The target was DNA-directed RNA polymerase subunit Rpo4 from Candidatus Micrarchaeota.

Target sequence: MIDKAVRSNRPATLAEVAEILEKRKEEGELGFEQQTTLAYATKYAKLSKKKAAELMEELQKKDKIKPAVAAKIADILPKNSDQIRLIFANERYSLSSAEIEEVLKIVEKYRK

Starting binder: GISKEEKLAELELDISLLKTALEHLSMNIKQFQVDKNADKEKFEELKSFFKLISKYFKRSLEEYYKLKSQ

Predicted starting complex, target first:
Amino acid sequence: MIDKAVRSNRPATLAEVAEILEKRKEEGELGFEQQTTLAYATKYAKLSKKKAAELMEELQKKDKIKPAVAAKIADILPKNSDQIRLIFANERYSLSSAEIEEVLKIVEKYRK
Amino acid sequence: GISKEEKLAELELDISLLKTALEHLSMNIKQFQVDKNADKEKFEELKSFFKLISKYFKRSLEEYYKLKSQ
Repeated sequence: MIDKAVRSNRPATLAEVAEILEKRKEEGELGFEQQTTLAYATKYAKLSKKKAAELMEELQKKDKIKPAVAAKIADILPKNSDQIRLIFANERYSLSSAEIEEVLKIVEKYRK
Repeated sequence: GISKEEKLAELELDISLLKTALEHLSMNIKQFQVDKNADKEKFEELKSFFKLISKYFKRSLEEYYKLKSQ
């Protein structure tokens, strides 16, 4: 019953949230709170679980990109440096302009 | 019935899923706040999701720590 992804250091993406809740729904009824969360995750997930995981893996080859930030990037699919900077606003470190450009190039490979 | 450990694990999962959704919601809302051409109806929808999911996140946390302290 317990999903191994939750007990690890790997944060979930919206696609993973949707998949977990869809599976729970198949096994029984969702409570109102889970149904609300499923609705949000389904509406705003931009990548499939598989594609989000692939993007996260590629992003994490960069030392500065930790799993939690990789998940945020995979869910937001930032289009420009301002969106990248917003994702990093509460981190204890920042990316250089060159590093931001590298991230944007990686993200563009997953944007359709 | 499920065990205390199973209930704690269910709550941990729920809290993690709600946190993921709320973090994305927060970013999504921030984007709409800075966009002069933001769709007002979509912004109100995001605020509604945020209110509902925030309430459930708070309740789930309270239940988790109450059960863990027993």

Nothing was tested at the bench; every structure and every effect on binding was predicted by a model.

## Mutant 1

Asparagine in place of the binder's Tyr65 was predicted to favor binding. Neither residue held a steady target contact, so the gain had no local explanation. Elsewhere, binder Leu13 and Ile15 settled against target Arg7 and Ala5, and binder Ser16 hydrogen-bonded to the Arg7 backbone. This became the running best.

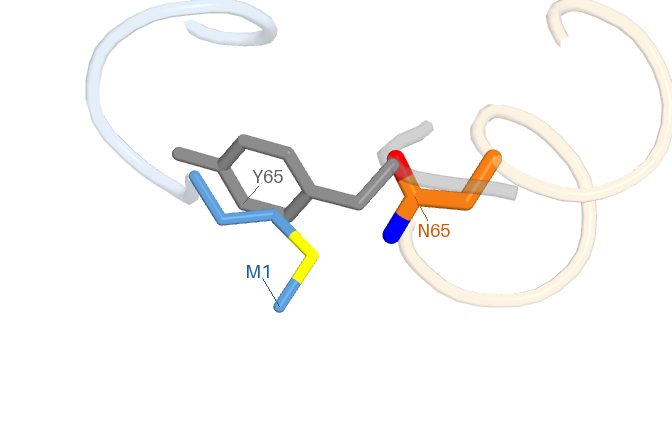
Asparagine in place of Tyr65 with target Met1, showing the old side chain in gray, the new in orange and the target in blue. Dashes in these pictures mark polar contacts in a single prediction; the description keeps to bonds found in a majority of the models.

## Mutant 2

With glycine in place of Leu17, threonine in place of Gln31 and leucine in place of Glu45, predicted affinity fell sharply. Leu17 had nestled among target Pro11, Val17, Ile20 and Leu21, which glycine, lacking a side chain, could not do. Thr31 only grazed target Gln83, and Leu45 lost the salt bridge to target Lys43. Any of these could have contributed.

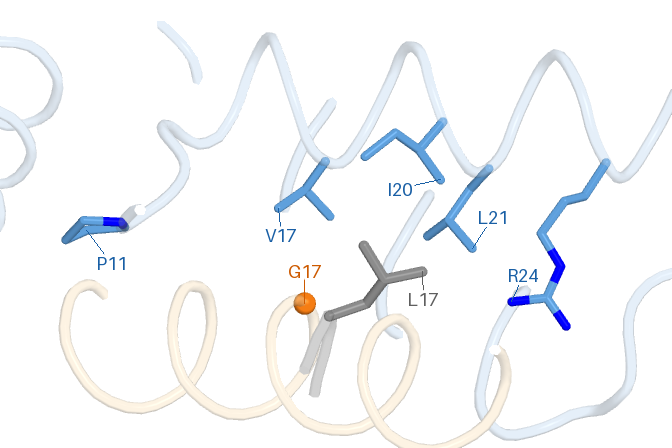
Glycine in place of Leu17, with target Pro11, Val17, Ile20 and Leu21.

## Mutant 3

The mutant with alanine in place of Glu10, tryptophan in place of Ser16 and histidine in place of Leu52 was judged detrimental to modelled binding. Trp16 reached further, to target Ala12 and Ile20, but neighboring binder residues lost Ala5, Val6 and Pro11, perhaps displaced by its bulk. His52 traded target Thr36 for Phe32, while Ala10 had little contact to lose.

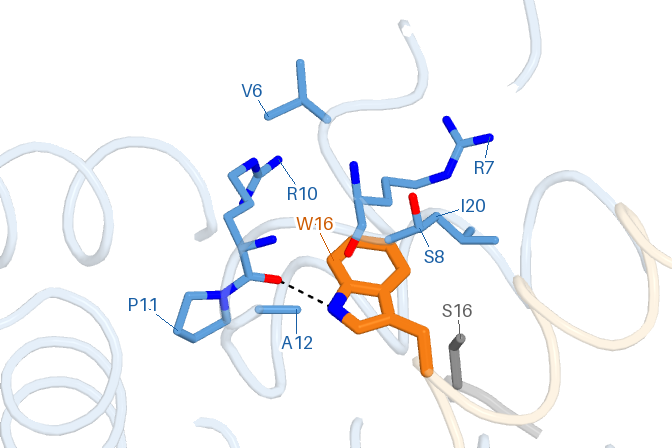
Tryptophan in place of Ser16, with target Arg7, Arg10, Ala12 and Ile20.

## Mutant 4

Tryptophan in place of Thr20, phenylalanine in place of Gln31 and glutamine in place of Phe49 were together very unfavorable for predicted binding. Trp20 and Phe31 added nonpolar contacts but gave up hydrogen bonds. On the second helix, Phe49 had covered target Thr36, Ala39 and Tyr40, and polar glutamine barely reached the surface, plausibly a costly loss.

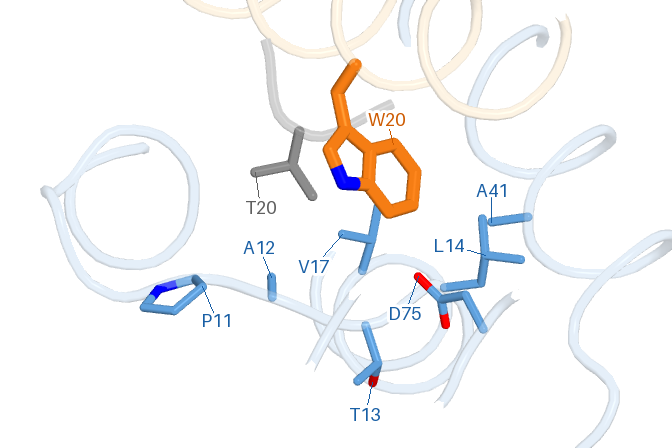
Tryptophan in place of Thr20, with target Pro11, Leu14 and Val17.

## Mutant 5

Isoleucine in place of Leu13 lowered the expected affinity. Leucine had rested on target Arg7, whereas isoleucine merely brushed Asp3 and Arg24, and binder residues 15 to 17 shed contacts too. Since the two are isomers, shape probably mattered here more than hydrophobicity.

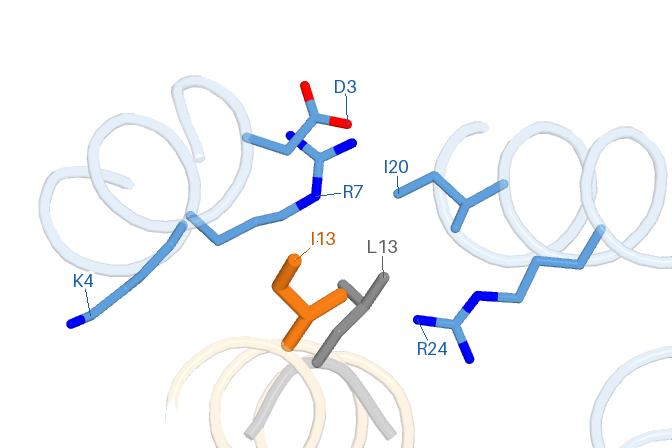
Isoleucine in place of Leu13, with target Asp3, Arg7 and Arg24.

## Mutant 6

Combining isoleucine in place of Thr20, glutamine in place of Glu45 and histidine in place of Leu52 was strongly detrimental in the model. Ile20 could not hydrogen-bond to target Arg10 or the Pro11 backbone. Uncharged Gln45 reduced the Lys43 salt bridge to a hydrogen bond and lost Tyr44, and His52 left Thr36. No single loss could be blamed.

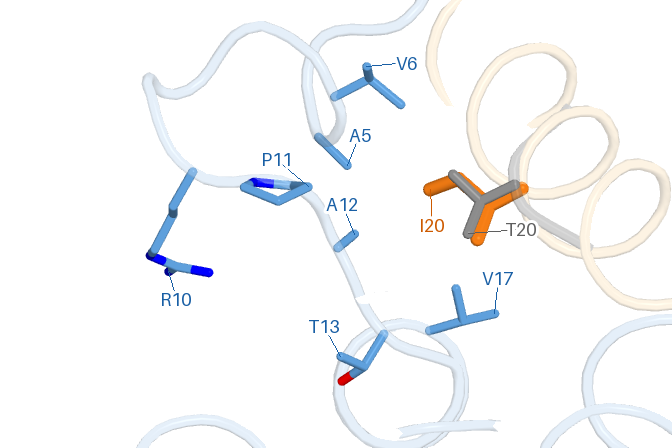
Isoleucine in place of Thr20, with target Arg10, Pro11, Ala12 and Val17.

## Mutant 7

Isoleucine in place of Leu25 was neutral for predicted binding. Both lay against target Tyr40, which gained binder Leu46 as a neighbor and lost Ile53. Either aliphatic shape apparently suited the ring, and the running best stayed as it was.

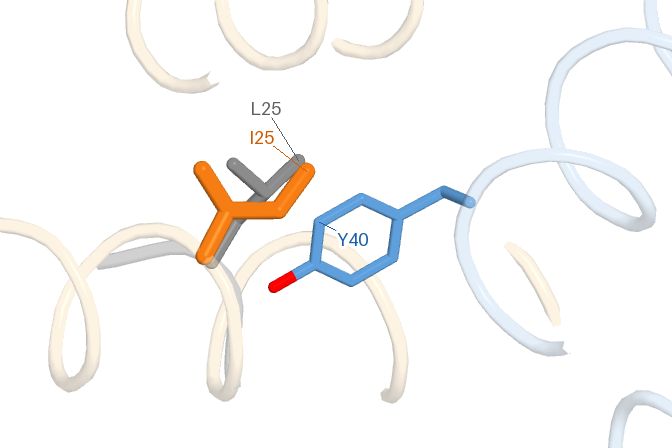
Isoleucine in place of Leu25, with target Tyr40.

## Mutant 8

When the binder took tyrosine in place of Leu13, tyrosine in place of Ser16 and aspartate in place of Lys19, its computed affinity dropped steeply. Tyr13 moved to target Ile20 and Arg24, Tyr16 bonded to the backbone of Arg10 instead of Arg7, and Asp19 left Val6 for a salt bridge with Arg7. Two large rings may have crowded this loop despite the new charge pair.

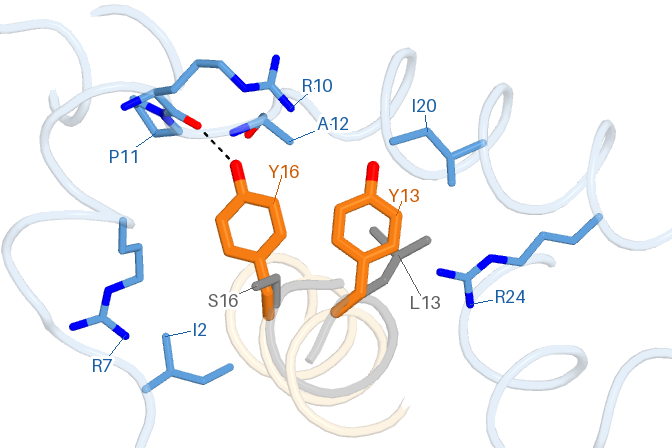
Tyrosines in place of Ser16 and Leu13, with target Arg7, Arg10, Ile20 and Arg24.

## Mutant 9

Aspartate in place of Gln31 was predicted to be detrimental. Glutamine had spanned target Ile76, Gln83 and Leu86, while aspartate retained only Gln83, though still with a hydrogen bond. A short, charged side chain probably suited this largely nonpolar patch poorly.

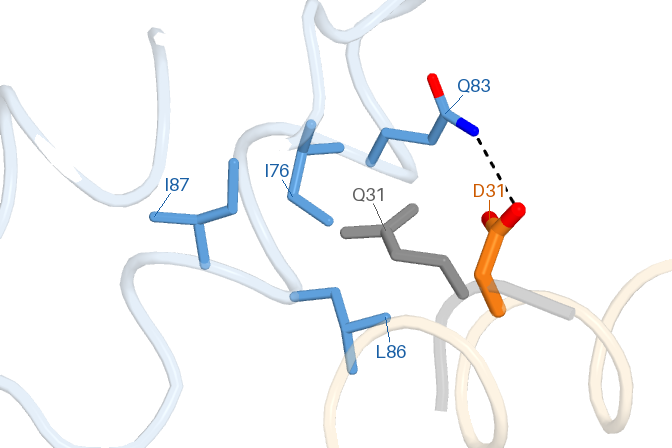
Aspartate in place of Gln31, with target Ile76, Gln83 and Leu86.

## Mutant 10

Methionine in place of Arg59 made little difference to modelled binding and was not kept. It removed a salt bridge to target Glu33, which suggested that the pair was worth little, as is common when charges remain exposed to water.

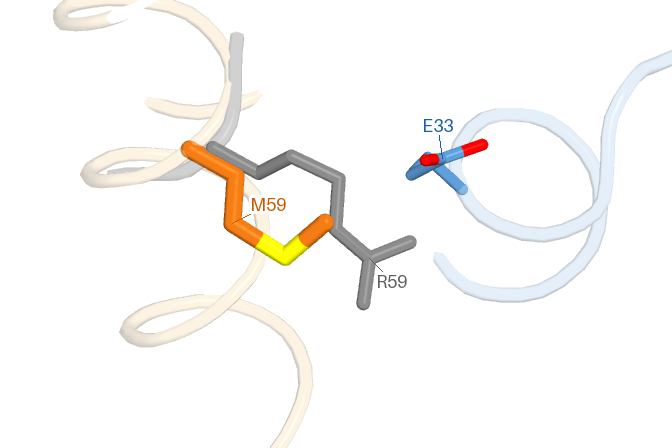
Methionine in place of Arg59, with target Glu33.

## Mutant 11

With isoleucine in place of Leu61, predicted affinity held steady. A glancing contact with target Ala5 gave way to packing against Ile2, seemingly an even exchange between hydrophobic side chains, and the mutation was set aside.

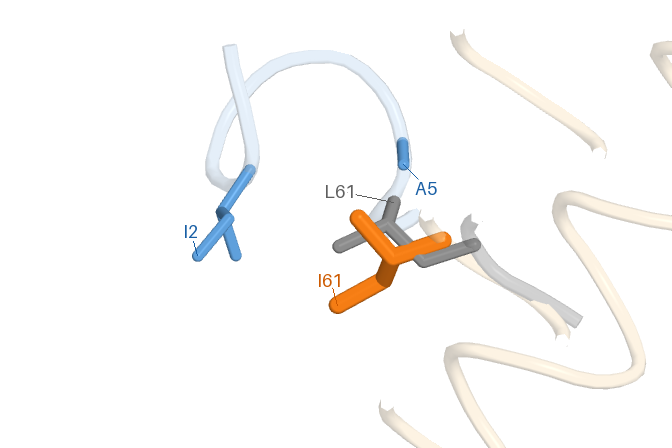
Isoleucine in place of Leu61, with target Ile2 and Ala5.

## Mutant 12

Phenylalanine in place of Leu13, tyrosine in place of Leu25 and histidine in place of Leu46 proved highly detrimental in the prediction. Phe13 left target Arg7 for a broad patch including Ile2, Ile20 and Leu21. Tyr25 stopped packing against Tyr40, although His46 hydrogen-bonded to it. The added contacts did not explain so poor a result.

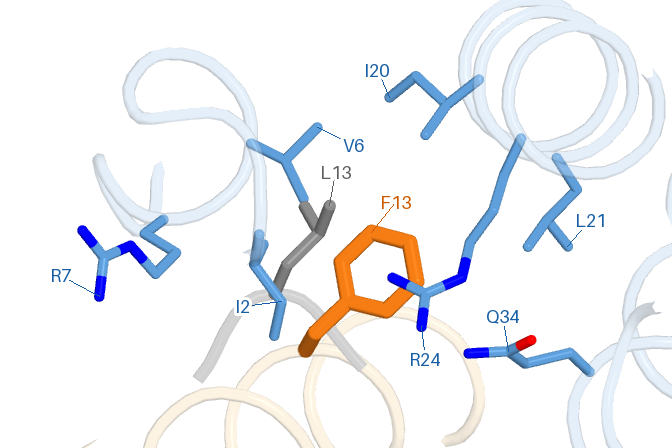
Phenylalanine in place of Leu13, with target Ile2, Val6, Ile20, Leu21 and Arg24.

## Mutant 13

Asparagine in place of Leu61 was unfavorable for computed binding. Leucine had only skimmed target Ala5, so the direct loss was small, but first-helix contacts with Ala5, Arg7 and Pro11 also disappeared. Given that isoleucine was tolerated, a hydrophobic residue here may have helped seat the two helices.

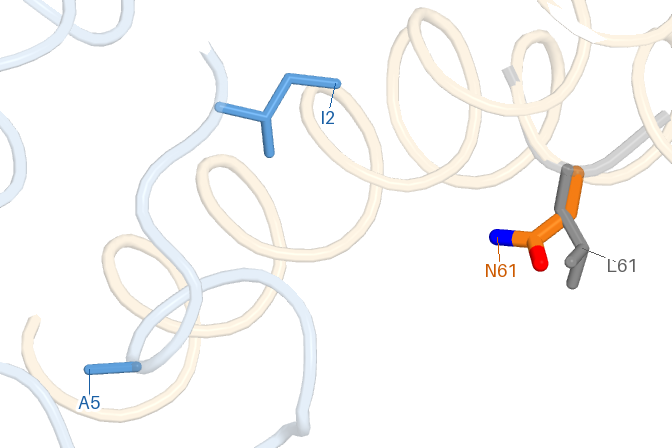
Asparagine in place of Leu61, with target Ile2 and Ala5.

## Mutant 14

With serine in place of Asp14, serine in place of His24 and aspartate in place of Glu45, predicted affinity rose. Ser14 lost the salt bridge to target Arg24 but kept the hydrogen bond to Gln34. Ser24 left Asp75, stayed on Leu14 and hydrogen-bonded to Tyr40, which binder Ala21 now touched too. Asp45 preserved the bonds to Lys43 and Tyr44. Smaller side chains may have allowed a closer fit, though none was tested alone. All three entered the running best.

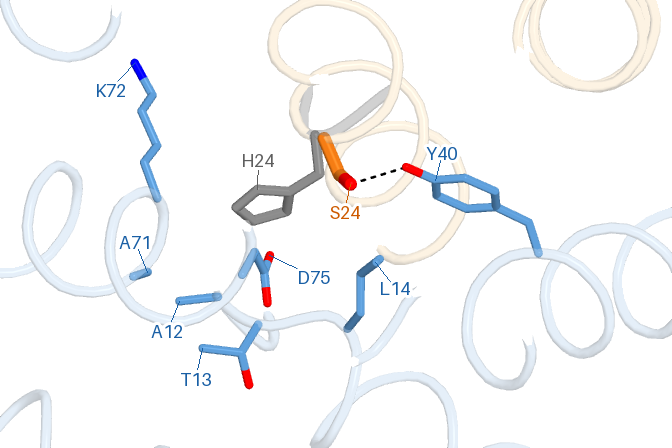
Serine in place of His24, with target Leu14, Tyr40 and Asp75.

## Mutant 15

Valine in place of Thr20 was inconsequential in the model and was not retained. Similar in shape but lacking the hydroxyl, it replaced the hydrogen bonds to target Arg10 and Pro11 with packing from Pro11 through Leu14, which apparently compensated.

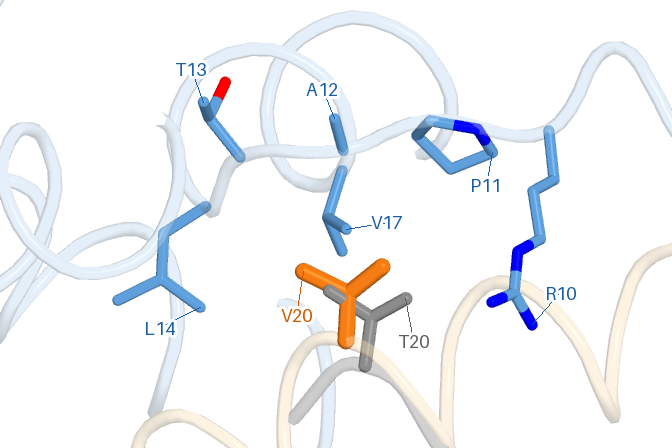
Valine in place of Thr20, with target Arg10 through Leu14 and Val17.

## Mutant 16

Isoleucine in place of Gln31 left predicted binding about level and was not adopted. It lost target Leu86 and the Gln83 backbone bond, and binder Val34 lost its contacts. Unlike aspartate, however, it still covered Ile76, perhaps the more important contact.

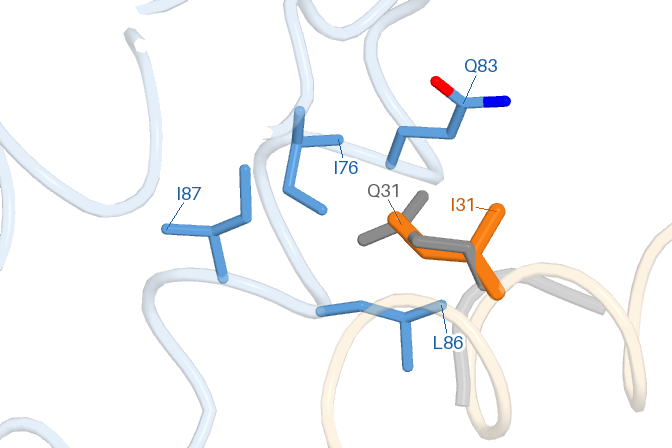
Isoleucine in place of Gln31, with target Ile76, Gln83 and Leu86.

## Mutant 17

Asparagine in place of Leu13, phenylalanine in place of Leu25 and methionine in place of Leu61 sent the expected affinity far down. Asn13 lost target Arg7 and scarcely reached Arg24. Phe25, like the earlier tyrosine, kept only a backbone hydrogen bond with Tyr40, and Met61 lost Ile2. The damage was plausibly shared.

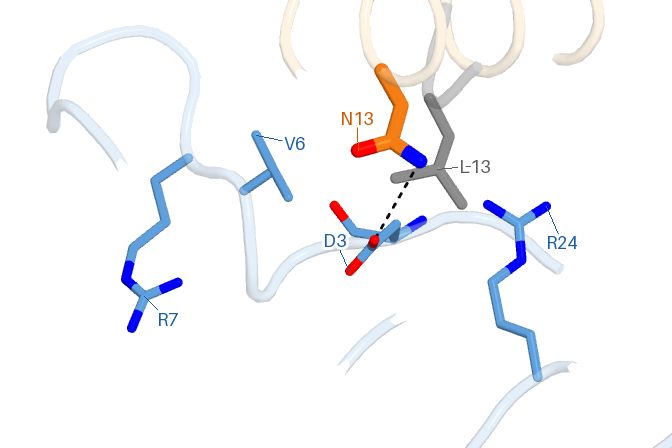
Asparagine in place of Leu13, with target Arg7 and Arg24.

## Mutant 18

Alanine in place of Val34 was judged immaterial to predicted binding and was not kept. Valine had touched target Asp82, Gln83 and Leu86, while alanine only grazed Leu86, so this packing seemed dispensable.

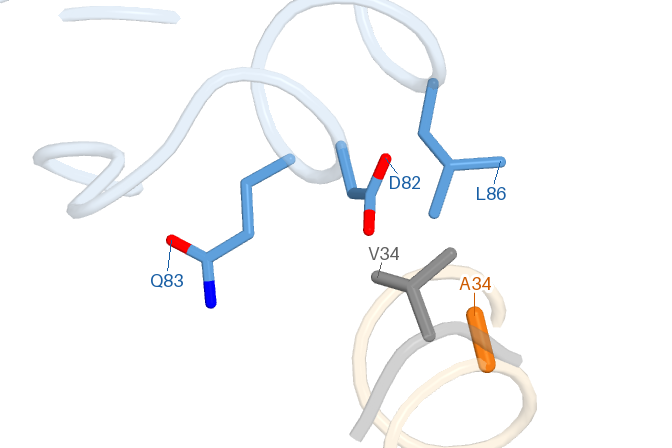
Alanine in place of Val34, with target Asp82, Gln83 and Leu86.

## Mutant 19

Aspartate in place of Glu12, arginine in place of Ser24 and methionine in place of Leu52 were jointly neutral for modelled binding. Asp12 and Arg24 formed salt bridges with target Arg7 and Asp75, respectively, and Met52 stayed on Thr36. Losing the hydrogen bond from position 24 to Tyr40 and several contacts around target Ala5 and Arg7 may have offset those gains. The running best stood.

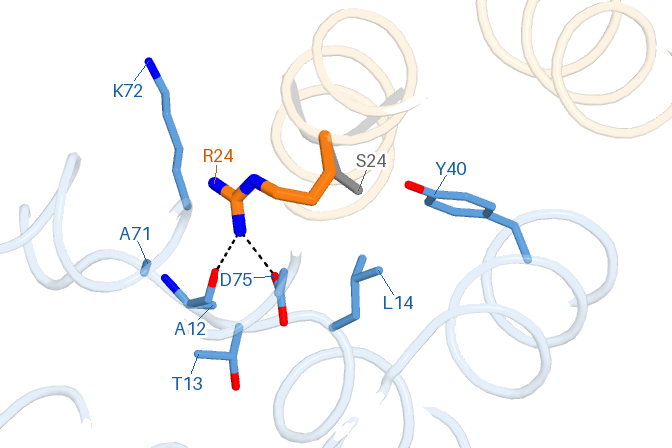
Arginine in place of Ser24, with target Ala12, Leu14, Tyr40, Lys72 and Asp75.

## The best design

Mutant 14 was best overall, carrying Ser14, Ser24, Asp45 and Asn65. Its predicted binding was far better than the starting design's, with a confidently modelled interface.

Final binder: GISKEEKLAELELSISLLKTALESLSMNIKQFQVDKNADKEKFEDLKSFFKLISKYFKRSLEEYNKLKSQ

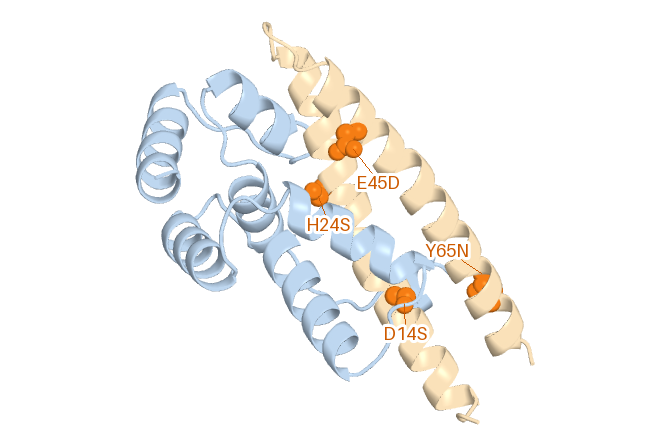
The final complex, with the target pale blue, the binder pale orange and the side chains that differ from the start as orange spheres.

## What the target wanted

On the binder's first helix, the predictions favored leucine at 13 against target Arg7 and Arg24, threonine or valine at 20 beside the Pro11 loop, leucine or isoleucine at 25 against Tyr40, and glutamine or isoleucine at 31 against Ile76. On the second helix, they favored leucine or isoleucine at 61.

Evidence from combined mutations was less certain. It pointed to leucine at binder position 17 among target Val17, Ile20 and Leu21, phenylalanine at 49 over Thr36 and Tyr40, an acidic residue at 45 facing Lys43, and serines at 14 and 24, although arginine at 24 was tolerated.

The predictions argued against isoleucine at 13, aspartate at 31 and asparagine at 61. Aromatic replacements at 13, 16, 20 and 25 and histidine at 52 appeared only in combinations that fared worse. Extra contacts or salt bridges were no guarantee of better predicted binding, and side chains that fitted the space seemed to count for more.